# Editing a minibinder against a Chromobacterium piscinae metallophosphoesterase family protein

Target sequence: MLVAIISDIHSNYDALKSTLADAEMLGVELYIFCGDMLGYYYMPNECIESLKKNNYIAIRGNHDQIFIDSLVDNKGSDEYRKKYGSSLDITKSVITEENLEWIISLPGHANVTLDGFRIGIFHGSHNSIDEYLYRDVVIERHDDIKKLDFDLICFGHTHHPFHIKIEDKIILNPGSVGQPRNRQPGAHWALLDTMTHEINLMISSYDSSHLISECLKRDPKISYLHEVLVRI

Starting binder, 81 residues: SPDGVEYGKPTEAQLAHMGEILKVFIFKAPKLFLRLAEKMKEQARRSGKSEVADRVYRNVLEWRDENPELGERERERQRNR

A model of the two together, with the target as the first chain:
Amino acid sequence: MLVAIISDIHSNYDALKSTLADAEMLGVELYIFCGDMLGYYYMPNECIESLKKNNYIAIRGNHDQIFIDSLVDNKGSDEYRKKYGSSLDITKSVITEENLEWIISLPGHANVTLDGFRIGIFHGSHNSIDEYLYRDVVIERHDDIKKLDFDLICFGHTHHPFHIKIEDKIILNPGSVGQPRNRQPGAHWALLDTMTHEINLMISSYDSSHLISECLKRDPKISYLHEVLVRI
Amino acid sequence: SPDGVEYGKPTEAQLAHMGEILKVFIFKAPKLFLRLAEKMKEQARRSGKSEVADRVYRNVLEWRDENPELGERERERQRNR
Repeated sequence: MLVAIISDIHSNYDALKSTLADAEMLGVELYIFCGDMLGYYYMPNECIESLKKNNYIAIRGNHDQIFIDSLVDNKGSDEYRKKYGSSLDITKSVITEENLEWIISLPGHANVTLDGFRIGIFHGSHNSIDEYLYRDVVIERHDDIKKLDFDLICFGHTHHPFHIKIEDKIILNPGSVGQPRNRQPGAHWALLDTMTHEINLMISSYDSSHLISECLKRDPKISYLHEVLVRI
Repeated sequence: SPDGVEYGKPTEAQLAHMGEILKVFIFKAPKLFLRLAEKMKEQARRSGKSEVADRVYRNVLEWRDENPELGERERERQRNR
């Protein structure tokens, strides 16, 4: 079975749309989403609704948790605006009731067995929603990670794609669909063949000019939002 | 959802936090409140925590009854929308 592993969409619908088109053309039958549907960008409904048209497994990321917590208590909202821009406010103003329910209902982690291949799905790490597990950190902490009873362990959050093999286990980060931080523009994801266990890191091309224009209009003081999309 | 998916089980702290979320919606989005409450109860039942979810739900209803002015304020806001 062909599986798309995606993460950190961050409401970037232009990127997600291109990812889904490429994955469909390749014959992907299932999407594994490692969290962070929300945060940074401005099209939450379109992203949620387009993923939901497919067979999928989805978990909560740290920006999804920040959004949920802000529904109960606004105290962190000013800090969020200073650091990440207006996306928290825009998401609250536009999100539909159905999509709000979907976000609130996201589980913290998941696992699945496909063709006898056991897959663990986490956002930051197996210990917390927001721990940064870069490639070199995974190598250094391999003793803890290899104790997990999976053949493939998926992480998101860092926006840096990699996969490595540690003994009989594969550790994968598909990178970010919406905001890659590795200076390779495009929508990053991974293609898994559950029968061969082959993993291919993918980059789907999309036109970021409309989103860049929205960033300049909505968040002119936070240049990182648009610069990160095109830097090399 | 695909066959053979297992989702992380909620902790008691996570179920209590869902109670705070339910308070946000009980007045302003009662249909959403009901759907979220049903999902919380189902997740708790699968995790052997039905008593925790029942207590959380009762606490939300008790809080509603202790704060009728919040319900009237929300009805007024919706009329003025």

The site on this metallophosphoesterase family protein has two parts. Target strands and an adjoining loop, including L30, I57 and the stretch from P107 to L114, meet the binder's N-terminal loop. Target helices present hydrophobic I68, V72, L100 and I104, alongside acidic D69, E97 and E101, to the binder's first two helices.

All structures and outcomes here are computed rather than measured, and real binding may differ. Each mutant is made from the running best, initially the starting binder, and compared with it.

1. Y7L and G8F alter the binder's N-terminal loop, where Y7 rests against target P107 and A110 and G8 forms a backbone hydrogen bond with target H109. The mutant is far less likely to bind, by the model, and is dropped. It has no reliable placement on the target, so its contacts cannot be read. Losing the aromatic ring at 7, adding bulk at 8, or both may unseat the loop.

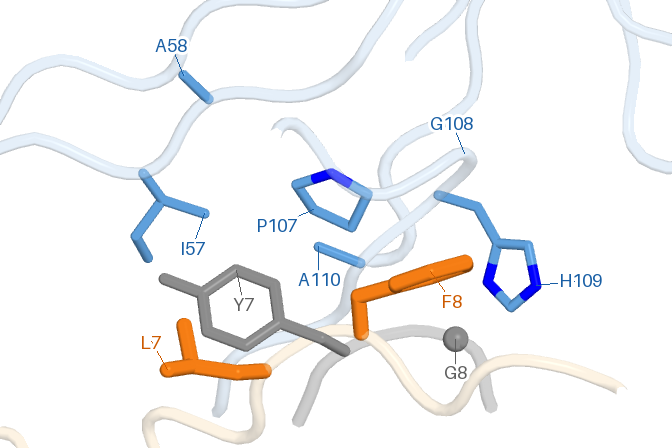
Y7L and G8F near target I57, P107, H109 and A110, with old side chains in gray, new ones in orange and target residues in blue. In every panel, a dashed line is a polar contact in that particular model; only those that persist from model to model count as bonds in the text.

2. G4D changes a loop glycine that only grazes target N111, V112 and T113, while H17Y replaces a helix 1 histidine hydrogen-bonded to target D69. The pair is predicted to strengthen binding and enters the running best. D4 remains peripheral, but Y17 keeps the bond to D69 and also lies against target V72. Tyrosine's combination of a hydroxyl and a larger ring is the likelier explanation, although the edits are not separated.

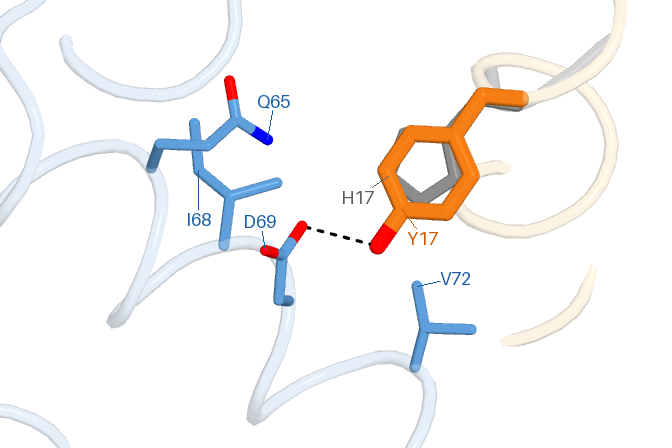
H17Y beside target Q65, I68, D69 and V72.

3. P68R and E76D fall in binder helix 4, where neither original residue has a lasting contact with the target. The calculation is essentially indifferent, and neither edit is kept. The new residues also stay clear of the interface, which probably explains why the added charge matters so little.

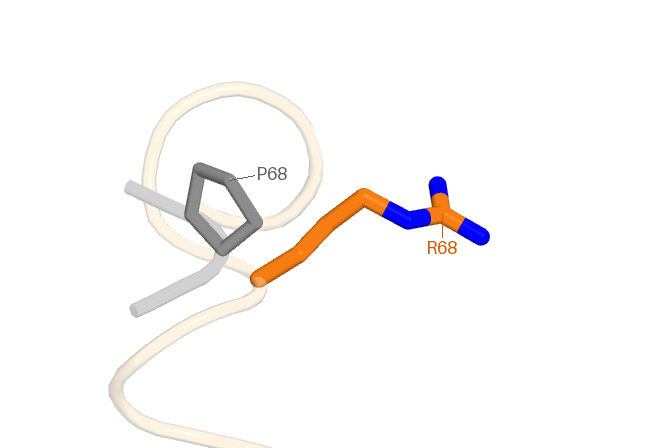
P68R in the binder, with no target residue close enough to be drawn.

4. A29Y replaces a loop alanine that brushes target E97, and R35I replaces a helix 2 arginine that forms salt bridges with target E97 and E101. This mutant is computed to be unfavorable, so the running best stands. Y29 leans on E97 and I35 on E101, but neither supplies a positive charge. Simple contact with these glutamates appears to be a poor substitute for charge pairing.

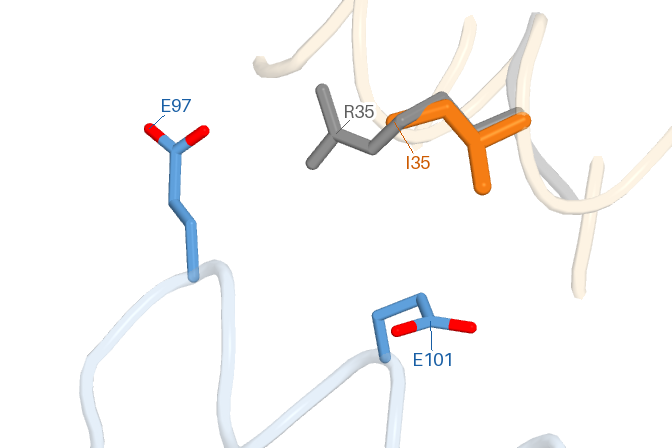
R35I with target E97 and E101.

5. D4S edits the loop residue at the fringe of target N111 to T113. With it comes L32R in helix 2, where leucine nestles among target E97, L100 and E101. The calculation strongly disfavors the combination, and it is discarded. S4 gains a backbone hydrogen bond to target T113, and R32 keeps leucine's neighbors while adding a salt bridge to E97. These contacts do not explain the loss; one possibility is the cost of partly burying a charge beside L100.

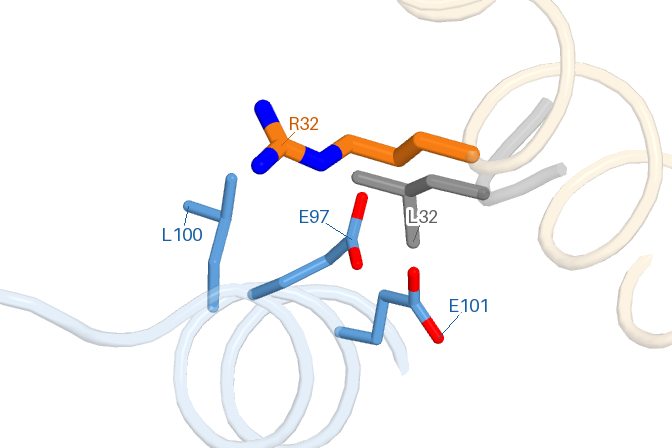
L32R among target E97, L100 and E101.

6. R35P and L36M change adjacent residues of helix 2. R35 pairs with target E97 and E101, while L36 sits against target E101 and I104. Binding is predicted to weaken greatly, and the edits are left behind. M36 retains leucine's contacts, but P35 loses the salt bridges, and binder V24 parts from target V72. Proline lacks the amide hydrogen that a helix uses, so it may distort helix 2 as well as removing the charge.

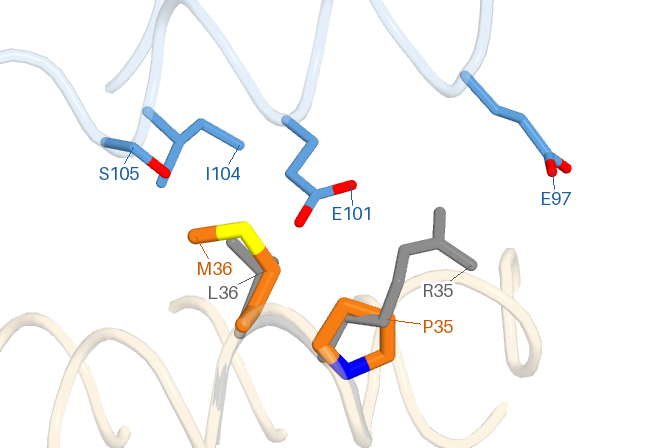
R35P and L36M facing target E97, E101, I104 and S105.

7. S1I changes the binder's first residue, which lightly touches target M1, V112 and L114, and A29R changes the loop alanine near target E97. By the model, this mutant is more likely to bind, and it becomes the running best. R29 forms a salt bridge with E97. I1 only skims target N55 and Y56, but binder P2 gains contact with L114. The new charge pair, the resettled N-terminus or both could be responsible.

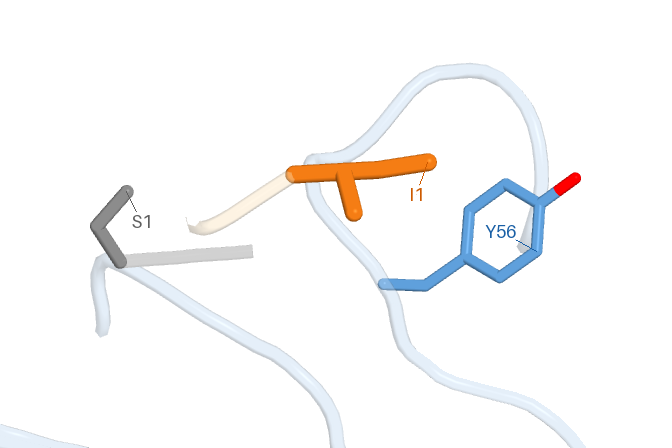
S1I near target Y56, with the old binder laid onto the new pose.

8. P2A and E6P lie in the N-terminal loop, where P2 fits against target L30, V112 and L114 and the E6 backbone hydrogen-bonds to that of target N111. The result is computed to be highly unfavorable and is not retained. A2 scarcely reaches the target, and P6 loses the backbone bond. Binder V5 also leaves target I57 and V112, while binder Y7 shifts from target P107 to H109. A smaller side chain at 2 and a backbone unable to donate a hydrogen bond at 6 plausibly dislodge the loop together.

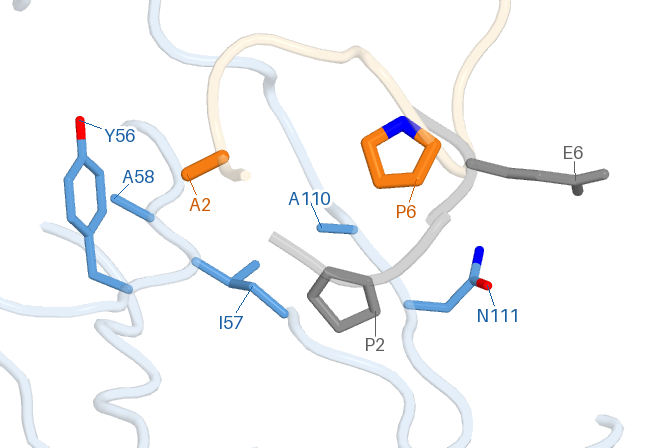
P2A and E6P near target Y56, I57, A110 and N111, with the old binder laid onto the new pose.

9. Y17H and R29A restore two starting residues, replacing the tyrosine that contacts target D69 and V72 and the arginine paired with target E97. The reversal is predicted to weaken binding sharply, so Y17 and R29 stay. H17 still bonds to D69 but gives up V72, which binder E20 now touches, and A29 cannot form the salt bridge. Since I1 and D4 are still present, at least one of Y17 and R29 appears to matter in its own right.

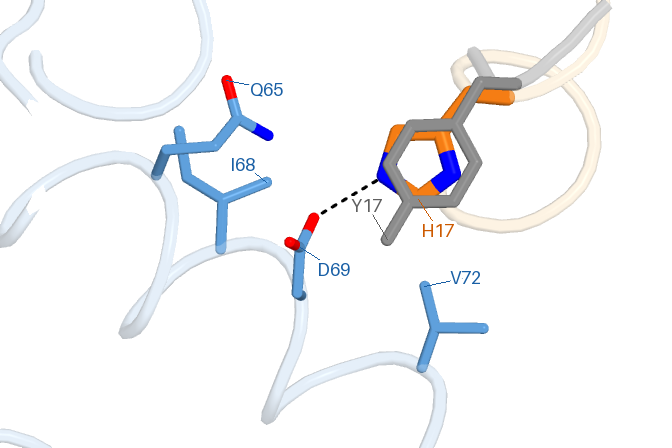
Y17H beside target Q65, I68, D69 and V72.

10. R35M and Q43N both sit in helix 2, where R35 bridges to target E97 and E101 and Q43 just reaches target S105. The mutant is heavily disfavored by the calculation and set aside. M35 touches E101 without pairing charges, and N43 makes no lasting contact. Binder K39 still lies against S105 but loses its hydrogen bond there and its salt bridge to E101. The likely cause is the breakdown of this polar network, consistent with the other replacements of R35.

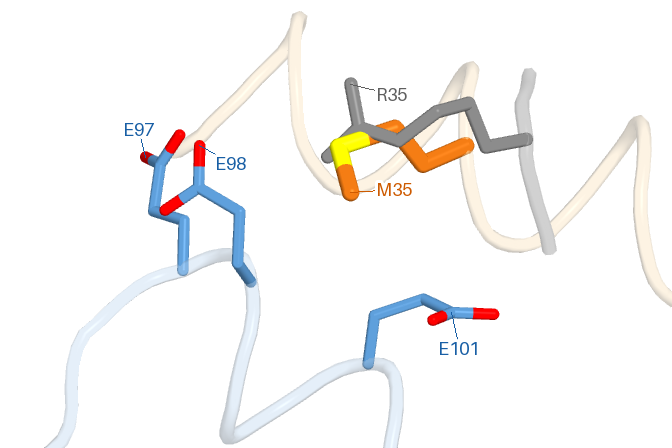
R35M with target E97, E98 and E101.

11. Q14E in helix 1 and E66R in helix 3 replace binder residues that have no regular contact with the target. The calculation favors this mutant, and both edits join the running best. Neither new side chain engages the target, so contacts do not account for the gain. An effect on the binder's own fold or on long-range electrostatics is possible.

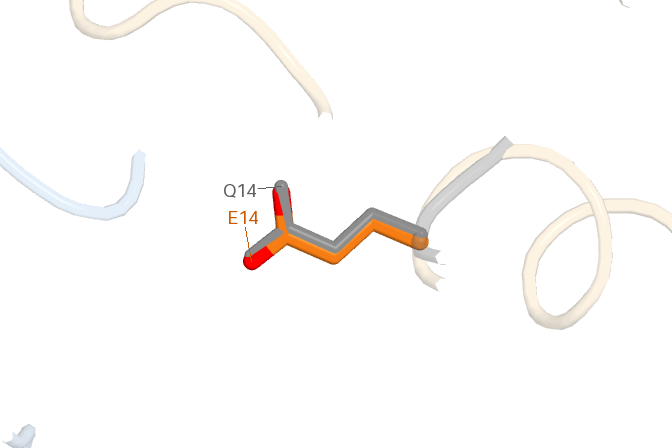
Q14E in the binder, with no target residue near enough to be drawn.

12. M18F replaces a helix 1 methionine lying on target I104, and Q43M replaces the helix 2 glutamine at the edge of target S105. Predicted binding is about the same, and the running best is unchanged. F18 still meets I104, while M43 has no steady partner. Binder K39 settles against target E101 and S105, but binder L32 loses target L100. Position 18 seems able to accept either hydrophobic side chain.

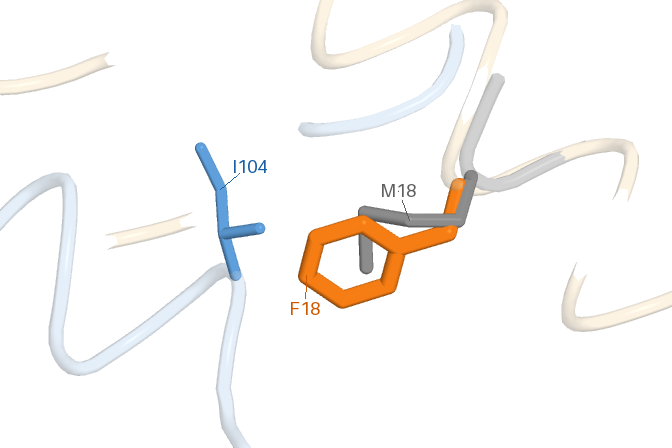
M18F against target I104.

13. L32I and K39E alter helix 2. L32 contacts target E97, L100 and E101, and K39 makes a salt bridge to E101 and a hydrogen bond to target S105. The model rates the mutant less likely to bind, and it is not kept. I32 no longer reaches L100, E39 loses both polar bonds, and binder R35 loses its bridge to E97. Repulsion between E39 and the acidic patch is a plausible cause, as is a poorer fit of β-branched isoleucine.

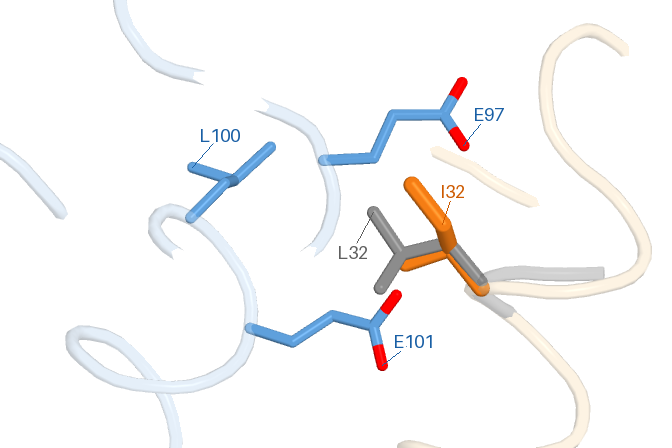
L32I among target E97, L100 and E101.

14. D4R reverses the charge of the loop residue bordering target N111 to T113, and L32Y enlarges the side chain lodged among target E97, L100 and E101. Together they are computed to be very unfavorable, and both are dropped. R4 gains a backbone hydrogen bond to T113, and Y32 keeps its neighbors while bonding to the backbone of E97 and E101. However, binder P2 loses target V112 and L114, and binder F25 loses target I104. The new hydrogen bonds may come at the expense of more valuable hydrophobic packing.

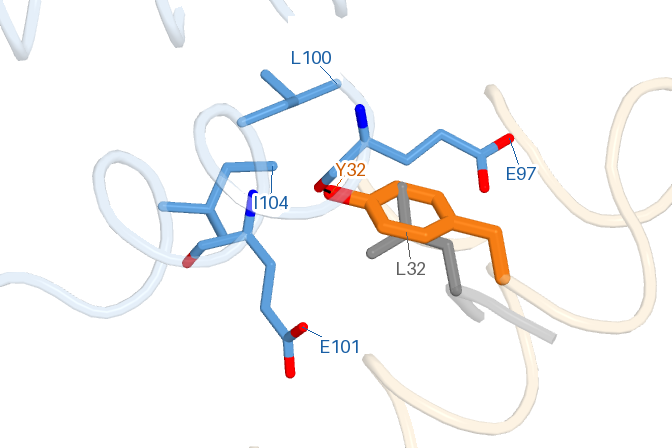
L32Y with target E97, L100, E101 and I104.

15. D4E lengthens the acidic residue near target T113, and G8P replaces the loop glycine whose backbone bonds to target H109. The pair is computed to be roughly neutral and is not carried forward. E4 now rests on T113, P8 trades the hydrogen bond for side-chain contact with H109, and binder E20 meets target V72. The added packing may offset the lost bond, and glycine is apparently not essential at position 8.

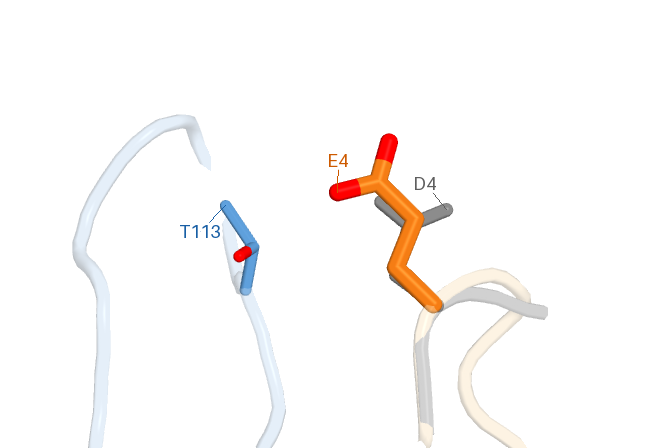
D4E next to target T113.

16. E6A shortens the loop residue whose backbone pairs with target N111, and Y17F removes the hydroxyl from the tyrosine that bonds to target D69 and touches target V72. These edits are predicted to weaken binding, so the running best holds. A6 preserves the backbone bond, and binder E20 gains contact with V72. F17 lies against D69 and V72 but makes no hydrogen bond. The missing hydroxyl is the likelier cause, though loss of the E6 charge may contribute.

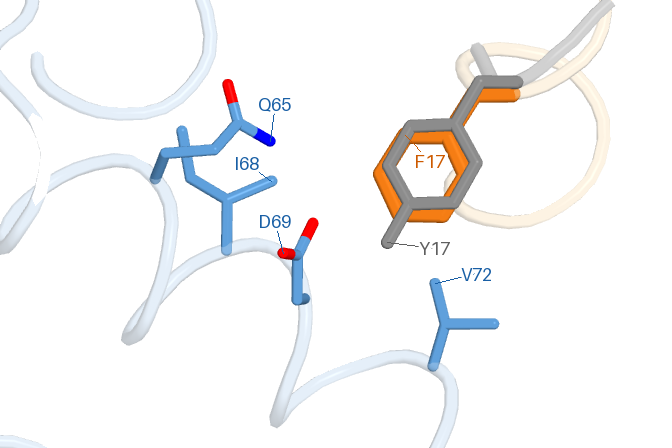
Y17F beside target Q65, I68, D69 and V72.

The best design overall is mutant 11, which carries S1I, G4D, Q14E, H17Y, A29R and E66R. By the model, it is far more likely to bind than the starting binder, and its interface is predicted with confidence.

Final sequence: IPDDVEYGKPTEAELAYMGEILKVFIFKRPKLFLRLAEKMKEQARRSGKSEVADRVYRNVLEWRDRNPELGERERERQRNR

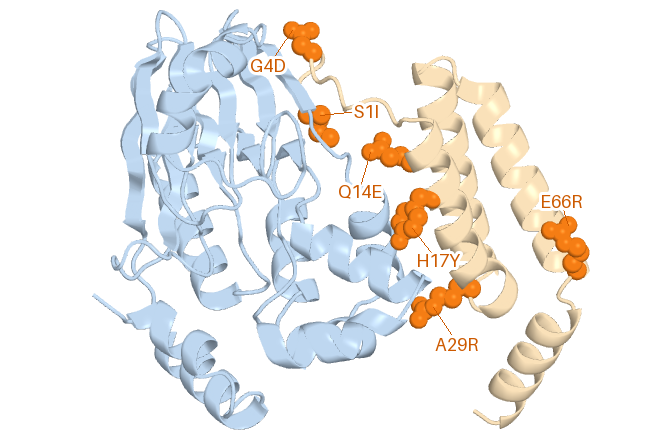
The whole final complex, with the target in pale blue, the binder in pale orange and side chains that differ from the start as orange spheres.

Against this target, the predictions favor positive charge facing E97 and E101, supplied by binder R29, R35 and K39. Beside these charges, they favor hydrophobic cover for the target helices: binder M18, I21, F25 and L36 around target I104, V24 on target L71 and V72, and leucine at 32 against target L100. Phenylalanine is tolerated at 18. At 17 they prefer tyrosine, which can both hydrogen-bond to target D69 and touch V72. Along the target strands, the favored binder loop packs through P2, V5 and Y7 and makes backbone bonds through positions 6 and 8.

The predictions argue against removing the charge at binder position 35, reversing it at 39, replacing L32, placing proline at 6 or 35, and shrinking P2 or Y7. Mutants that give up the acid at 4 also fare poorly, though each changes L32 too. Because every edit comes with a partner, these preferences are inferences, best supported where several mutants agree, as they do for R35 and L32.